# Fitting a nanobody to an AMP-binding enzyme

How can a binder cover a greasy patch without stranding the polar groups around it? This site, on an AMP-binding enzyme from Gammaproteobacteria, mixes nonpolar side chains with positive charges and exposed backbone. Burying nonpolar surface is favorable, but polar groups that lose their water need new partners.

Target sequence: MVKDKKEGFPSSYLTNESSLACQLKIIDGNLWIKSANGCTKFIKGDLDIDDAGFINTGDMVKIEKDRVFFLGRKSGSINVGGNKVMPEKVESVLEQHSYVVMAKVFSKANSVLGSLVACEIVLDQNAKGLPFKEVKREVLSFCKEELQLFEMPALVKVVEAIKINATGKKVRS

Starting binder, a 112-residue nanobody: EVQLVESGGGLVQAGGSLRLSCVASGIDLDFFILAWYRQPPGNERDWVATIAYDQTKVADSVKGRFTVSRDNAKNTLYLQMNSLEPEDTATYYCWDEDEEIWGQGTLVTVSS

Predicted complex (target, then binder):
Amino acid sequence: MVKDKKEGFPSSYLTNESSLACQLKIIDGNLWIKSANGCTKFIKGDLDIDDAGFINTGDMVKIEKDRVFFLGRKSGSINVGGNKVMPEKVESVLEQHSYVVMAKVFSKANSVLGSLVACEIVLDQNAKGLPFKEVKREVLSFCKEELQLFEMPALVKVVEAIKINATGKKVRS
Amino acid sequence: EVQLVESGGGLVQAGGSLRLSCVASGIDLDFFILAWYRQPPGNERDWVATIAYDQTKVADSVKGRFTVSRDNAKNTLYLQMNSLEPEDTATYYCWDEDEEIWGQGTLVTVSS
Repeated sequence: MVKDKKEGFPSSYLTNESSLACQLKIIDGNLWIKSANGCTKFIKGDLDIDDAGFINTGDMVKIEKDRVFFLGRKSGSINVGGNKVMPEKVESVLEQHSYVVMAKVFSKANSVLGSLVACEIVLDQNAKGLPFKEVKREVLSFCKEELQLFEMPALVKVVEAIKINATGKKVRS
Repeated sequence: EVQLVESGGGLVQAGGSLRLSCVASGIDLDFFILAWYRQPPGNERDWVATIAYDQTKVADSVKGRFTVSRDNAKNTLYLQMNSLEPEDTATYYCWDEDEEIWGQGTLVTVSS
């Protein structure tokens, strides 16, 4: 398992045959993994295995330059007017702004678009004392440079903390 | 504080047109989901139109007659209402999805 999910991992891992413990490949944006011992007790539900013994992890990734970036879980995507939005991508962009310590992105039902992109953000101390609408405007203006229009957070709330489960992942319910 | 103020309502003959405005303060409209609702006398509020990102949608009952738009430089949401019918008589409200607030409403009366 690649540990550096925030910054991606080198794309050379996809072609490195010297690794006897684990092999990786990407098909249609899905990350597939093959373990030398073949045990996959951590994967819930039916196994999606190809002829070469690779298992579909359900993780969506992309390659930019020489690195592979984790985009999120396929099952966790948000459908905004027919467009797929990965919460983890939007969270990563939000968290790049100096005002944002942590962000949680989720869907909210909308009768027009199917779903809207919503977020909760934990503010850094440097944003203390600023009017919320100024903070929101600055953060969203930054996001506009990095996100597609349909990926933009349409609903933004400030929270004191974001719950993290025992594995260090955000609780998205 | 976010505020929404509707205007442009009034009395109009059937077949006529009106353009409603909703001026927002305290927010930039570029990034928001905004909608028009209407409340006929003695009835619940019904959805009329939404503008979301670069997309618009109107209720089937007003399709082809009503158009929603916005002017981000003026922080204003518009509802163009054409071919008005007596059934369009209602108080019209704008709604901000993010702030979950309503405007005060503007009355439209369509006489036969």

Every structure and outcome here is a computed prediction, untested by experiment. Numbering runs sequentially along each chain, not by an antibody scheme. Each mutant is compared with the parent, the best design so far. The first parent is the starting nanobody, which has no reliably predicted placement on the target.

## T50M + E97Y

Is T50M + E97Y an upgrade over the parent for binding?

Prediction: No, it's a downgrade. The edits enlarge side chains in two binding loops, CDR2 and CDR3, and remove a negative charge. Neither design docks convincingly, so contacts cannot explain the loss.

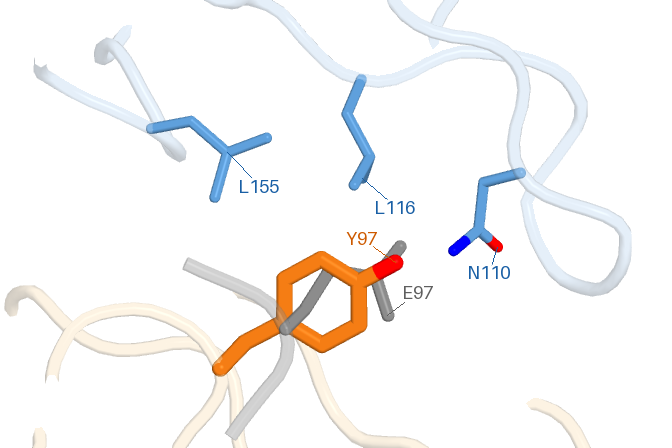
E97Y is shown with the old side chain gray, the new one orange, and target N110, L116 and L155 blue. Throughout, dashed lines are the polar contacts of just the one model drawn; the description keeps to bonds found in a majority of the models.

## F31P + F32R

F31P + F32R: keep or toss, binding-wise?

Prediction: Toss; binding worsens. CDR1 trades two aromatic rings for a rigid proline and a positive arginine. The binder's position stays uncertain, and neither edit can be singled out.

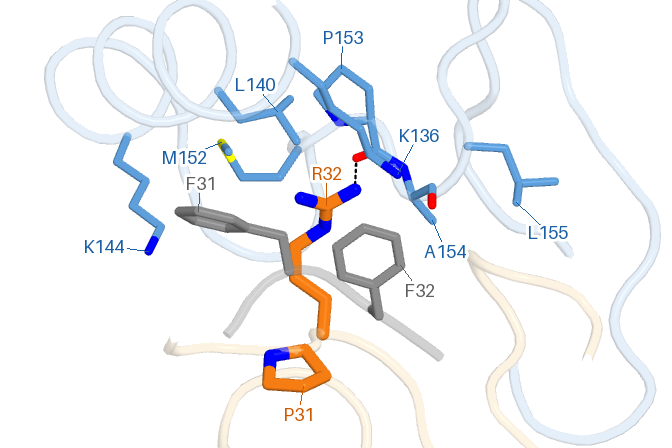
F31P + F32R is shown with target residues including K136, L140 and M152.

## Q55F + E97G

Would you expect Q55F + E97G to destabilize the complex?

Prediction: Yes, the complex is likely destabilized. CDR2 gains an aromatic ring and CDR3 swaps an acid for flexible glycine, but there is no dependable interface to interpret.

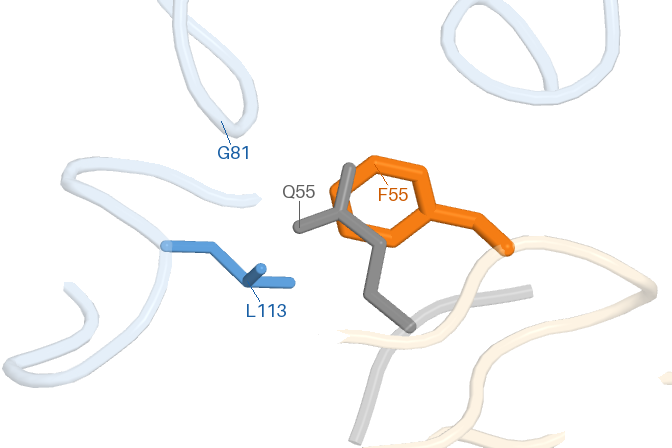
Q55F is shown with target G81 and L113.

## Y53R + E97Y

What happens to affinity when Y53R + E97Y enters the binder?

Prediction: Affinity falls. These CDR2 and CDR3 edits make the binder more positive, which may suit a lysine-bearing site poorly. Without a trustworthy pose, that remains a guess.

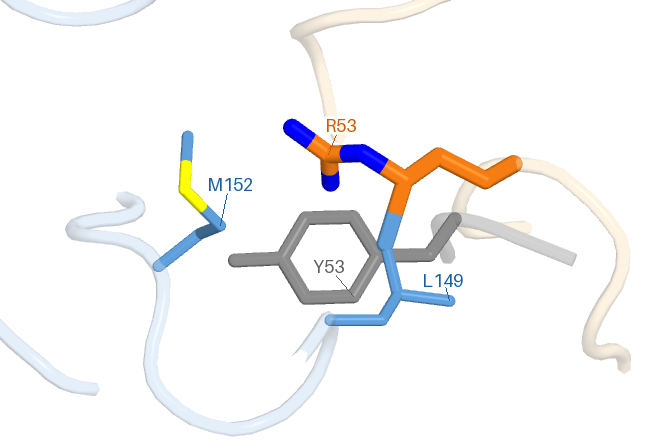
Y53R is shown with target L149 and M152, the parent overlaid on the mutant's pose.

## F31W + I33R

Can the F31W + I33R mutant out-bind the parent?

Prediction: No, it falls short. CDR1 receives a larger ring, plus a charge in place of a nonpolar side chain. The docking is again too uncertain to supply a reason.

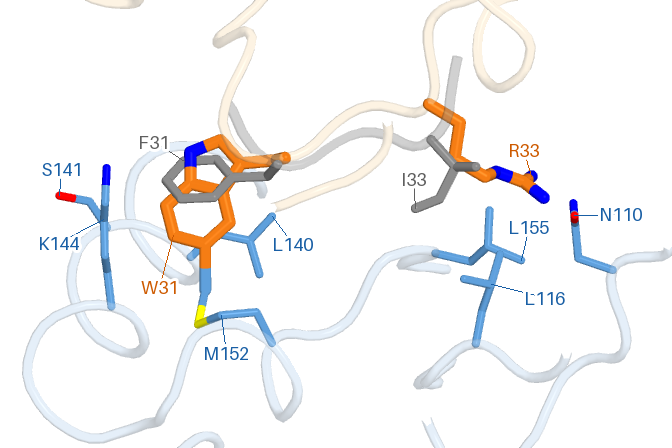
F31W + I33R is shown with target residues including L116, L140 and L155.

## F31M + Q55L

Is the F31M + Q55L mutant a weaker or stronger partner for the target?

Prediction: Apparently neither. A pose does emerge, with M31 in CDR1 resting against the nonpolar target L140, while L55 in CDR2 finds no lasting partner. The starting design remains the parent.

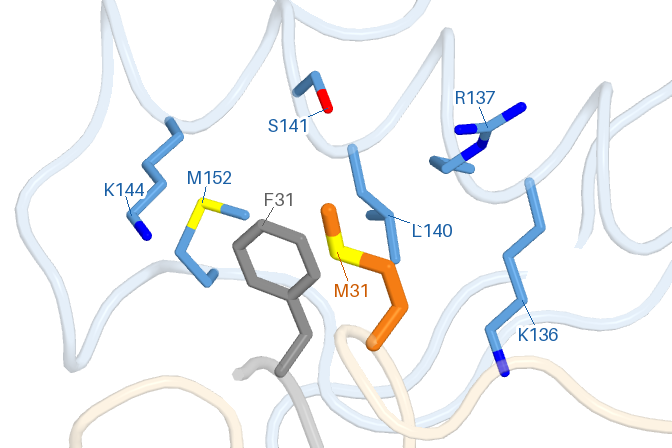
F31M is shown with target residues including R137, L140 and M152.

## A52S

Is A52S an upgrade over the parent for binding?

Prediction: Yes, it's an upgrade. The edit adds a hydroxyl to CDR2, and the binder now has a credible placement. S52 only grazes target L113, so its contacts do not explain the gain. A52S is carried forward.

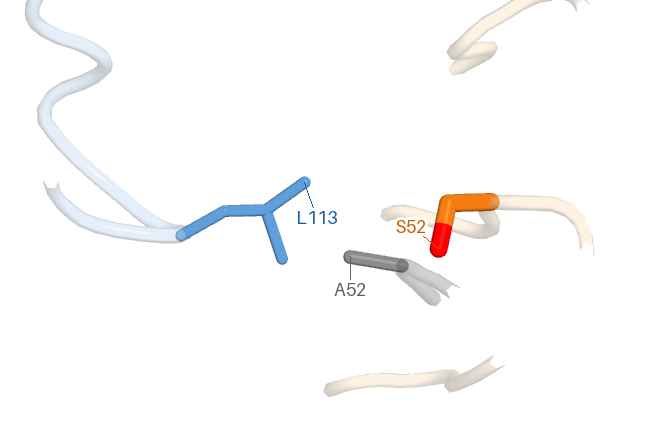
A52S is shown with target L113.

## K57E

K57E: keep or toss?

Prediction: Toss; binding worsens. In the parent, K57 of CDR2 lies against target V112; with glutamate, the pose becomes uncertain. Lysine's long hydrocarbon stem may cover valine better, though the charge reversal could also matter.

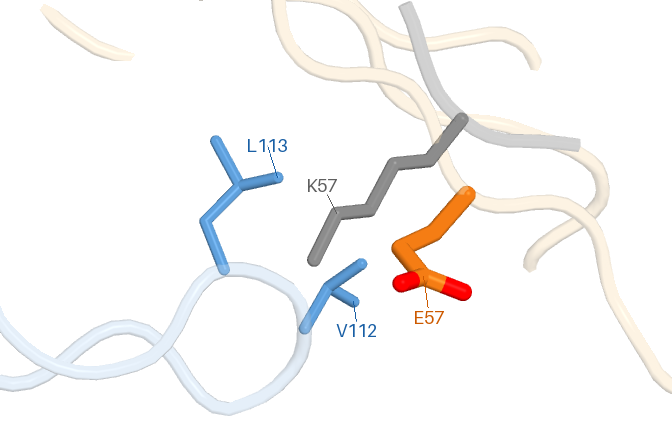
K57E is shown with target V112 and L113.

## K57N + D98P

Would you expect K57N + D98P to destabilize the complex?

Prediction: Yes, it likely does. The parent's K57 touches target V112, while D98 in CDR3 forms a salt bridge with target K136 and leans on target L155. The mutant has no reliable placement. A shorter side chain at 57, the lost charge at 98 or proline's backbone constraint could each contribute. Both edits are dropped.

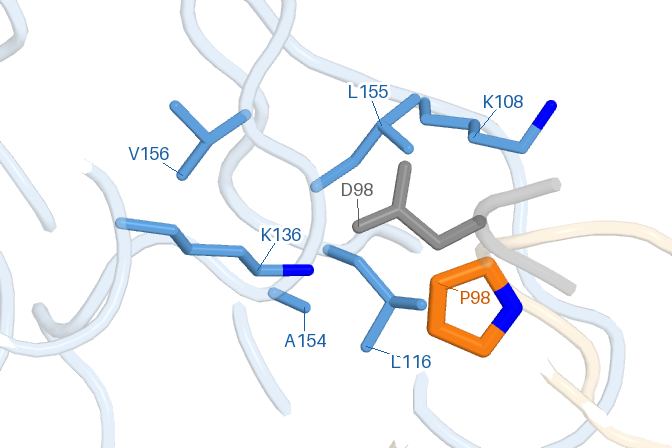
D98P is shown with target residues including K136, A154 and L155.

## D54N + D98N

What happens to affinity when D54N + D98N is introduced?

Prediction: Affinity rises. Two acids become neutral amides, whose side chains can donate hydrogen bonds as well as accept them. In CDR2, position 54 loses its contact with target L149. In CDR3, position 98 exchanges its salt bridge and packing for backbone-mediated hydrogen bonds with target K136 and A154.

The binder also shifts. Its D28 pairs with target K144, F31 moves from target L140 to P153 and A154, and F32 leaves target K136. The gain may reflect this whole rearrangement, and both edits are carried forward.

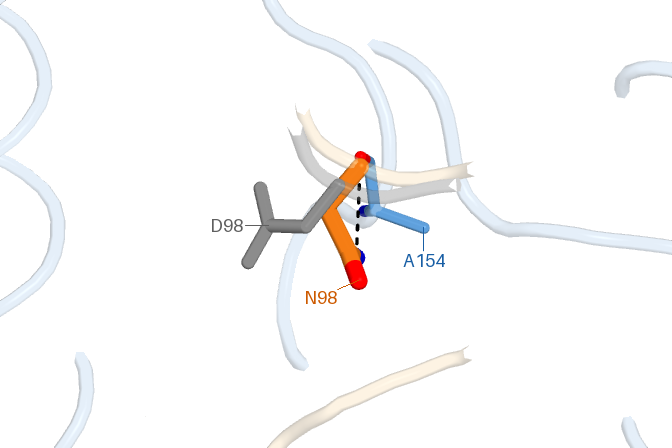
D98N is shown with target A154, the parent overlaid on the mutant's pose.

## D30E + F32N

Can the D30E + F32N mutant out-bind the parent?

Prediction: Yes, by a wide margin. In CDR1, E30 keeps the salt bridge that D30 makes to target K144, using a longer side chain. N32 hydrogen-bonds to target K136, where the parent's F32 has no consistent partner.

The pose shifts again. Binder D28 switches from target K144 to R137, F31 returns from target P153 and A154 to L140, and T50 meets target V112. Each of these positive target residues now has its own acidic or polar partner, a plausible reason for the gain. The pair joins the parent with shared credit.

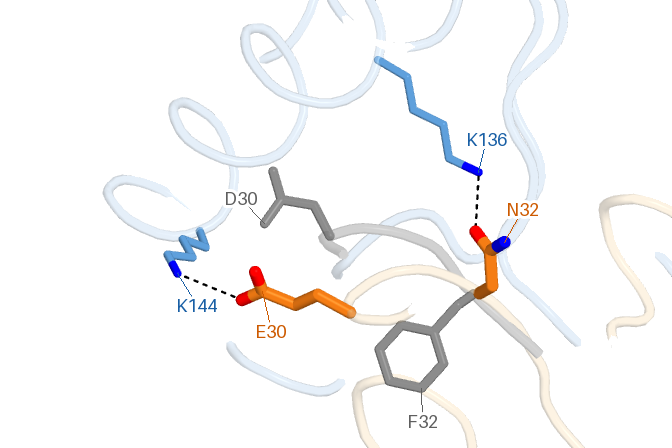
D30E + F32N is shown with target K136 and K144, the parent overlaid on the mutant's pose.

## I33V

Is the I33V mutant a weaker or stronger partner?

Prediction: Much weaker, it appears. I33 in CDR1 lightly brushes target L113, L116, A154 and L155. Valine, one carbon smaller, brushes these and target N110, while binder N98 gains packing against target L155. These contacts do not explain so large a loss, although isoleucine may fill the space or support the loop better. I33 stays.

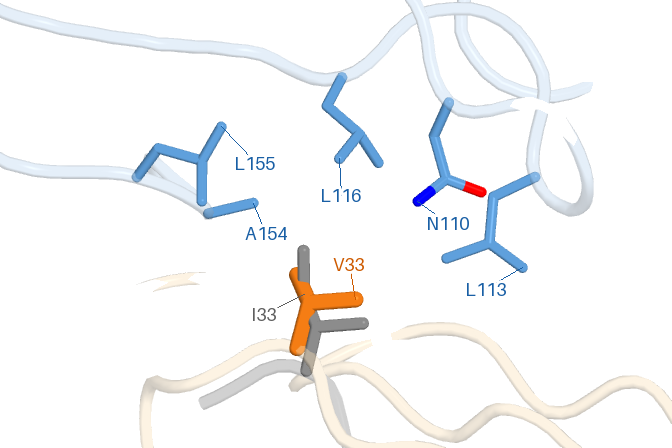
I33V is shown with target N110, L113, L116, A154 and L155.

## D28A + N98M

Is D28A + N98M an upgrade for binding?

Prediction: No, it's a steep downgrade. The parent's D28 in CDR1 forms a salt bridge with target R137, and N98 in CDR3 hydrogen-bonds to the backbone of target A154. Nonpolar side chains cannot reproduce these interactions, which may be why the mutant has no convincing pose. Either edit could dominate, and neither is kept.

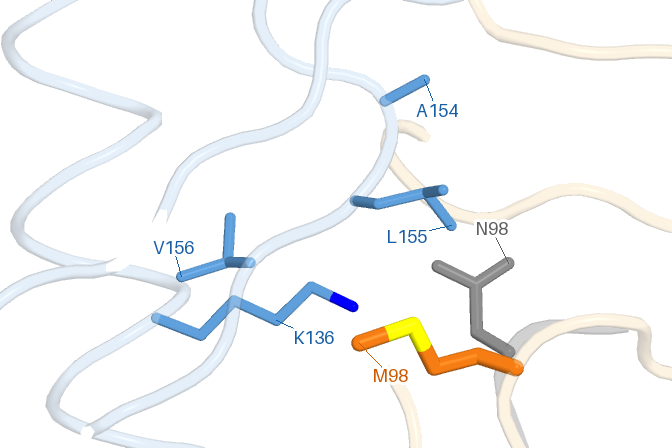
N98M is shown with target K136, A154, L155 and V156, the mutant overlaid on the parent's pose.

## S52V + Q55R

S52V + Q55R: keep or toss, binding-wise?

Prediction: Keep; binding improves. In CDR2, V52 presses against target L113, which serine only skims. Position 55 leaves that leucine, and its arginine reaches target V80 and hydrogen-bonds to the backbone of target S115. Valine plausibly suits the greasy surface, while arginine offers both a long stem and a hydrogen-bonding tip.

Elsewhere, binder F31 gains packing against target R137, and I33 against target A154 and L155. Binder T50 loses target V112, and N54 loses a hydrogen bond to the backbone of target L149. Both edits are carried forward.

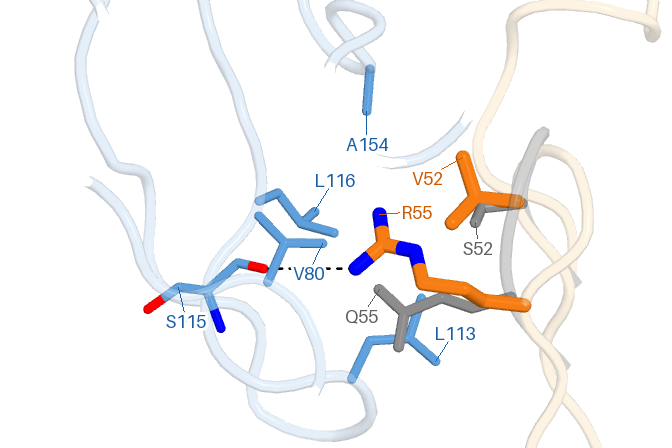
S52V + Q55R is shown with target residues including V80, L113 and S115.

## F31T + T50V

Would you expect F31T + T50V to destabilize the complex?

Prediction: Yes, the complex is likely destabilized. F31 in CDR1 spans target R137, L140 and M152, whereas the smaller threonine reaches only the leucine. In CDR2, V50 retains contact with target L113 and adds V112, but R55 loses its hydrogen bond to target S115. The losses seem to outweigh the added packing, though the edits are not tested separately. The parent stands.

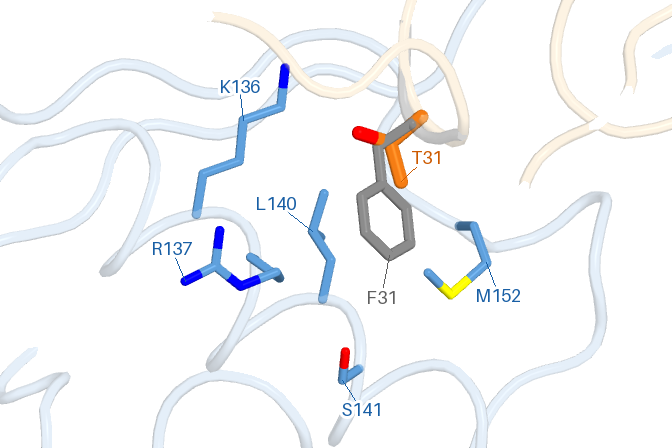
F31T is shown with target residues including R137, L140 and M152.

## L34M + N54G

What happens to affinity with L34M + N54G?

Prediction: Affinity holds about steady. Position 34 in CDR1 makes no persistent target contact with either side chain. In CDR2, glycine reduces N54's packing against target L149 to a faint touch. New packing of binder E30 against target K144, and of Y53 against target A154, may compensate. The parent is retained.

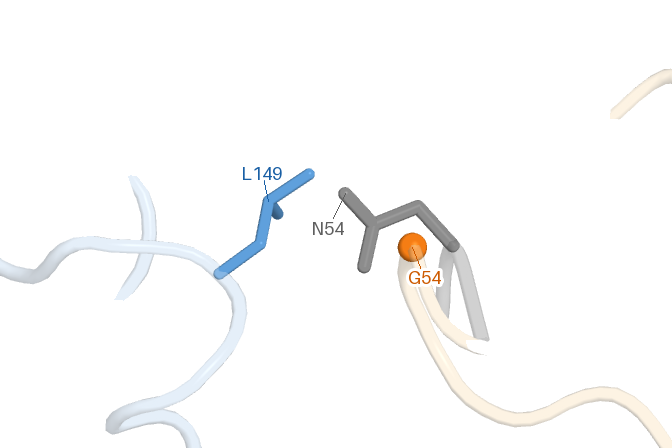
N54G is shown with target L149.

## The design and its interface

The best design is the S52V + Q55R mutant, which differs from the start by D30E + F32N + A52V + D54N + Q55R + D98N. It is predicted to bind far better than the start, through a confidently modeled interface.

Final sequence: EVQLVESGGGLVQAGGSLRLSCVASGIDLEFNILAWYRQPPGNERDWVATIVYNRTKVADSVKGRFTVSRDNAKNTLYLQMNSLEPEDTATYYCWDENEEIWGQGTLVTVSS

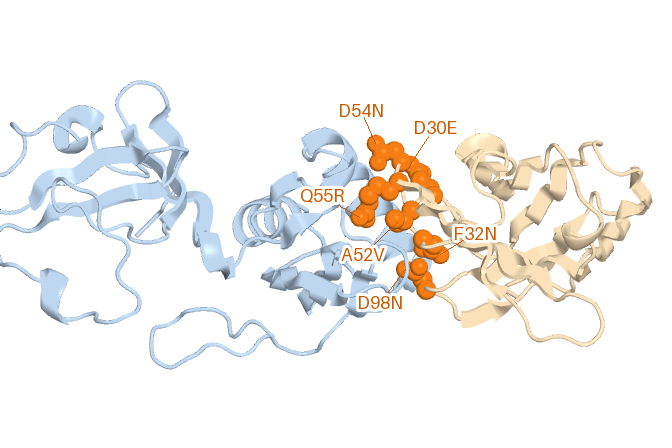
The final complex is shown with the target pale blue, the binder pale orange, and side chains that differ from the start as orange spheres.

What does this target want from a binder? At its positive residues, the predictions favor acids at binder positions 28 and 30, facing target R137 and K144, and an amide at 32 for target K136.

On the nonpolar surface, they favor a sizable hydrophobic residue such as phenylalanine at 31, over target L140 and M152, and isoleucine at 33, against target L116, A154 and L155. Binder T50 and V52 cover target L113, while K57 and the framework's W47 cover target V112. Binder Y53 lays its ring against target M152 and P153.

They also favor hydrogen bonds to the target's backbone: binder Y53, R55, K57 and N98 engage target P153, S115, V112 and A154, respectively. Binder E97 adds a hydrogen bond to target N110. Positions 34 and 54 appear more tolerant of change.

The clearest edits to avoid are I33V and K57E, each unfavorable alone. Paired edits also caution, less directly, against a small residue at 31, replacing E97, or making 28 and 98 nonpolar.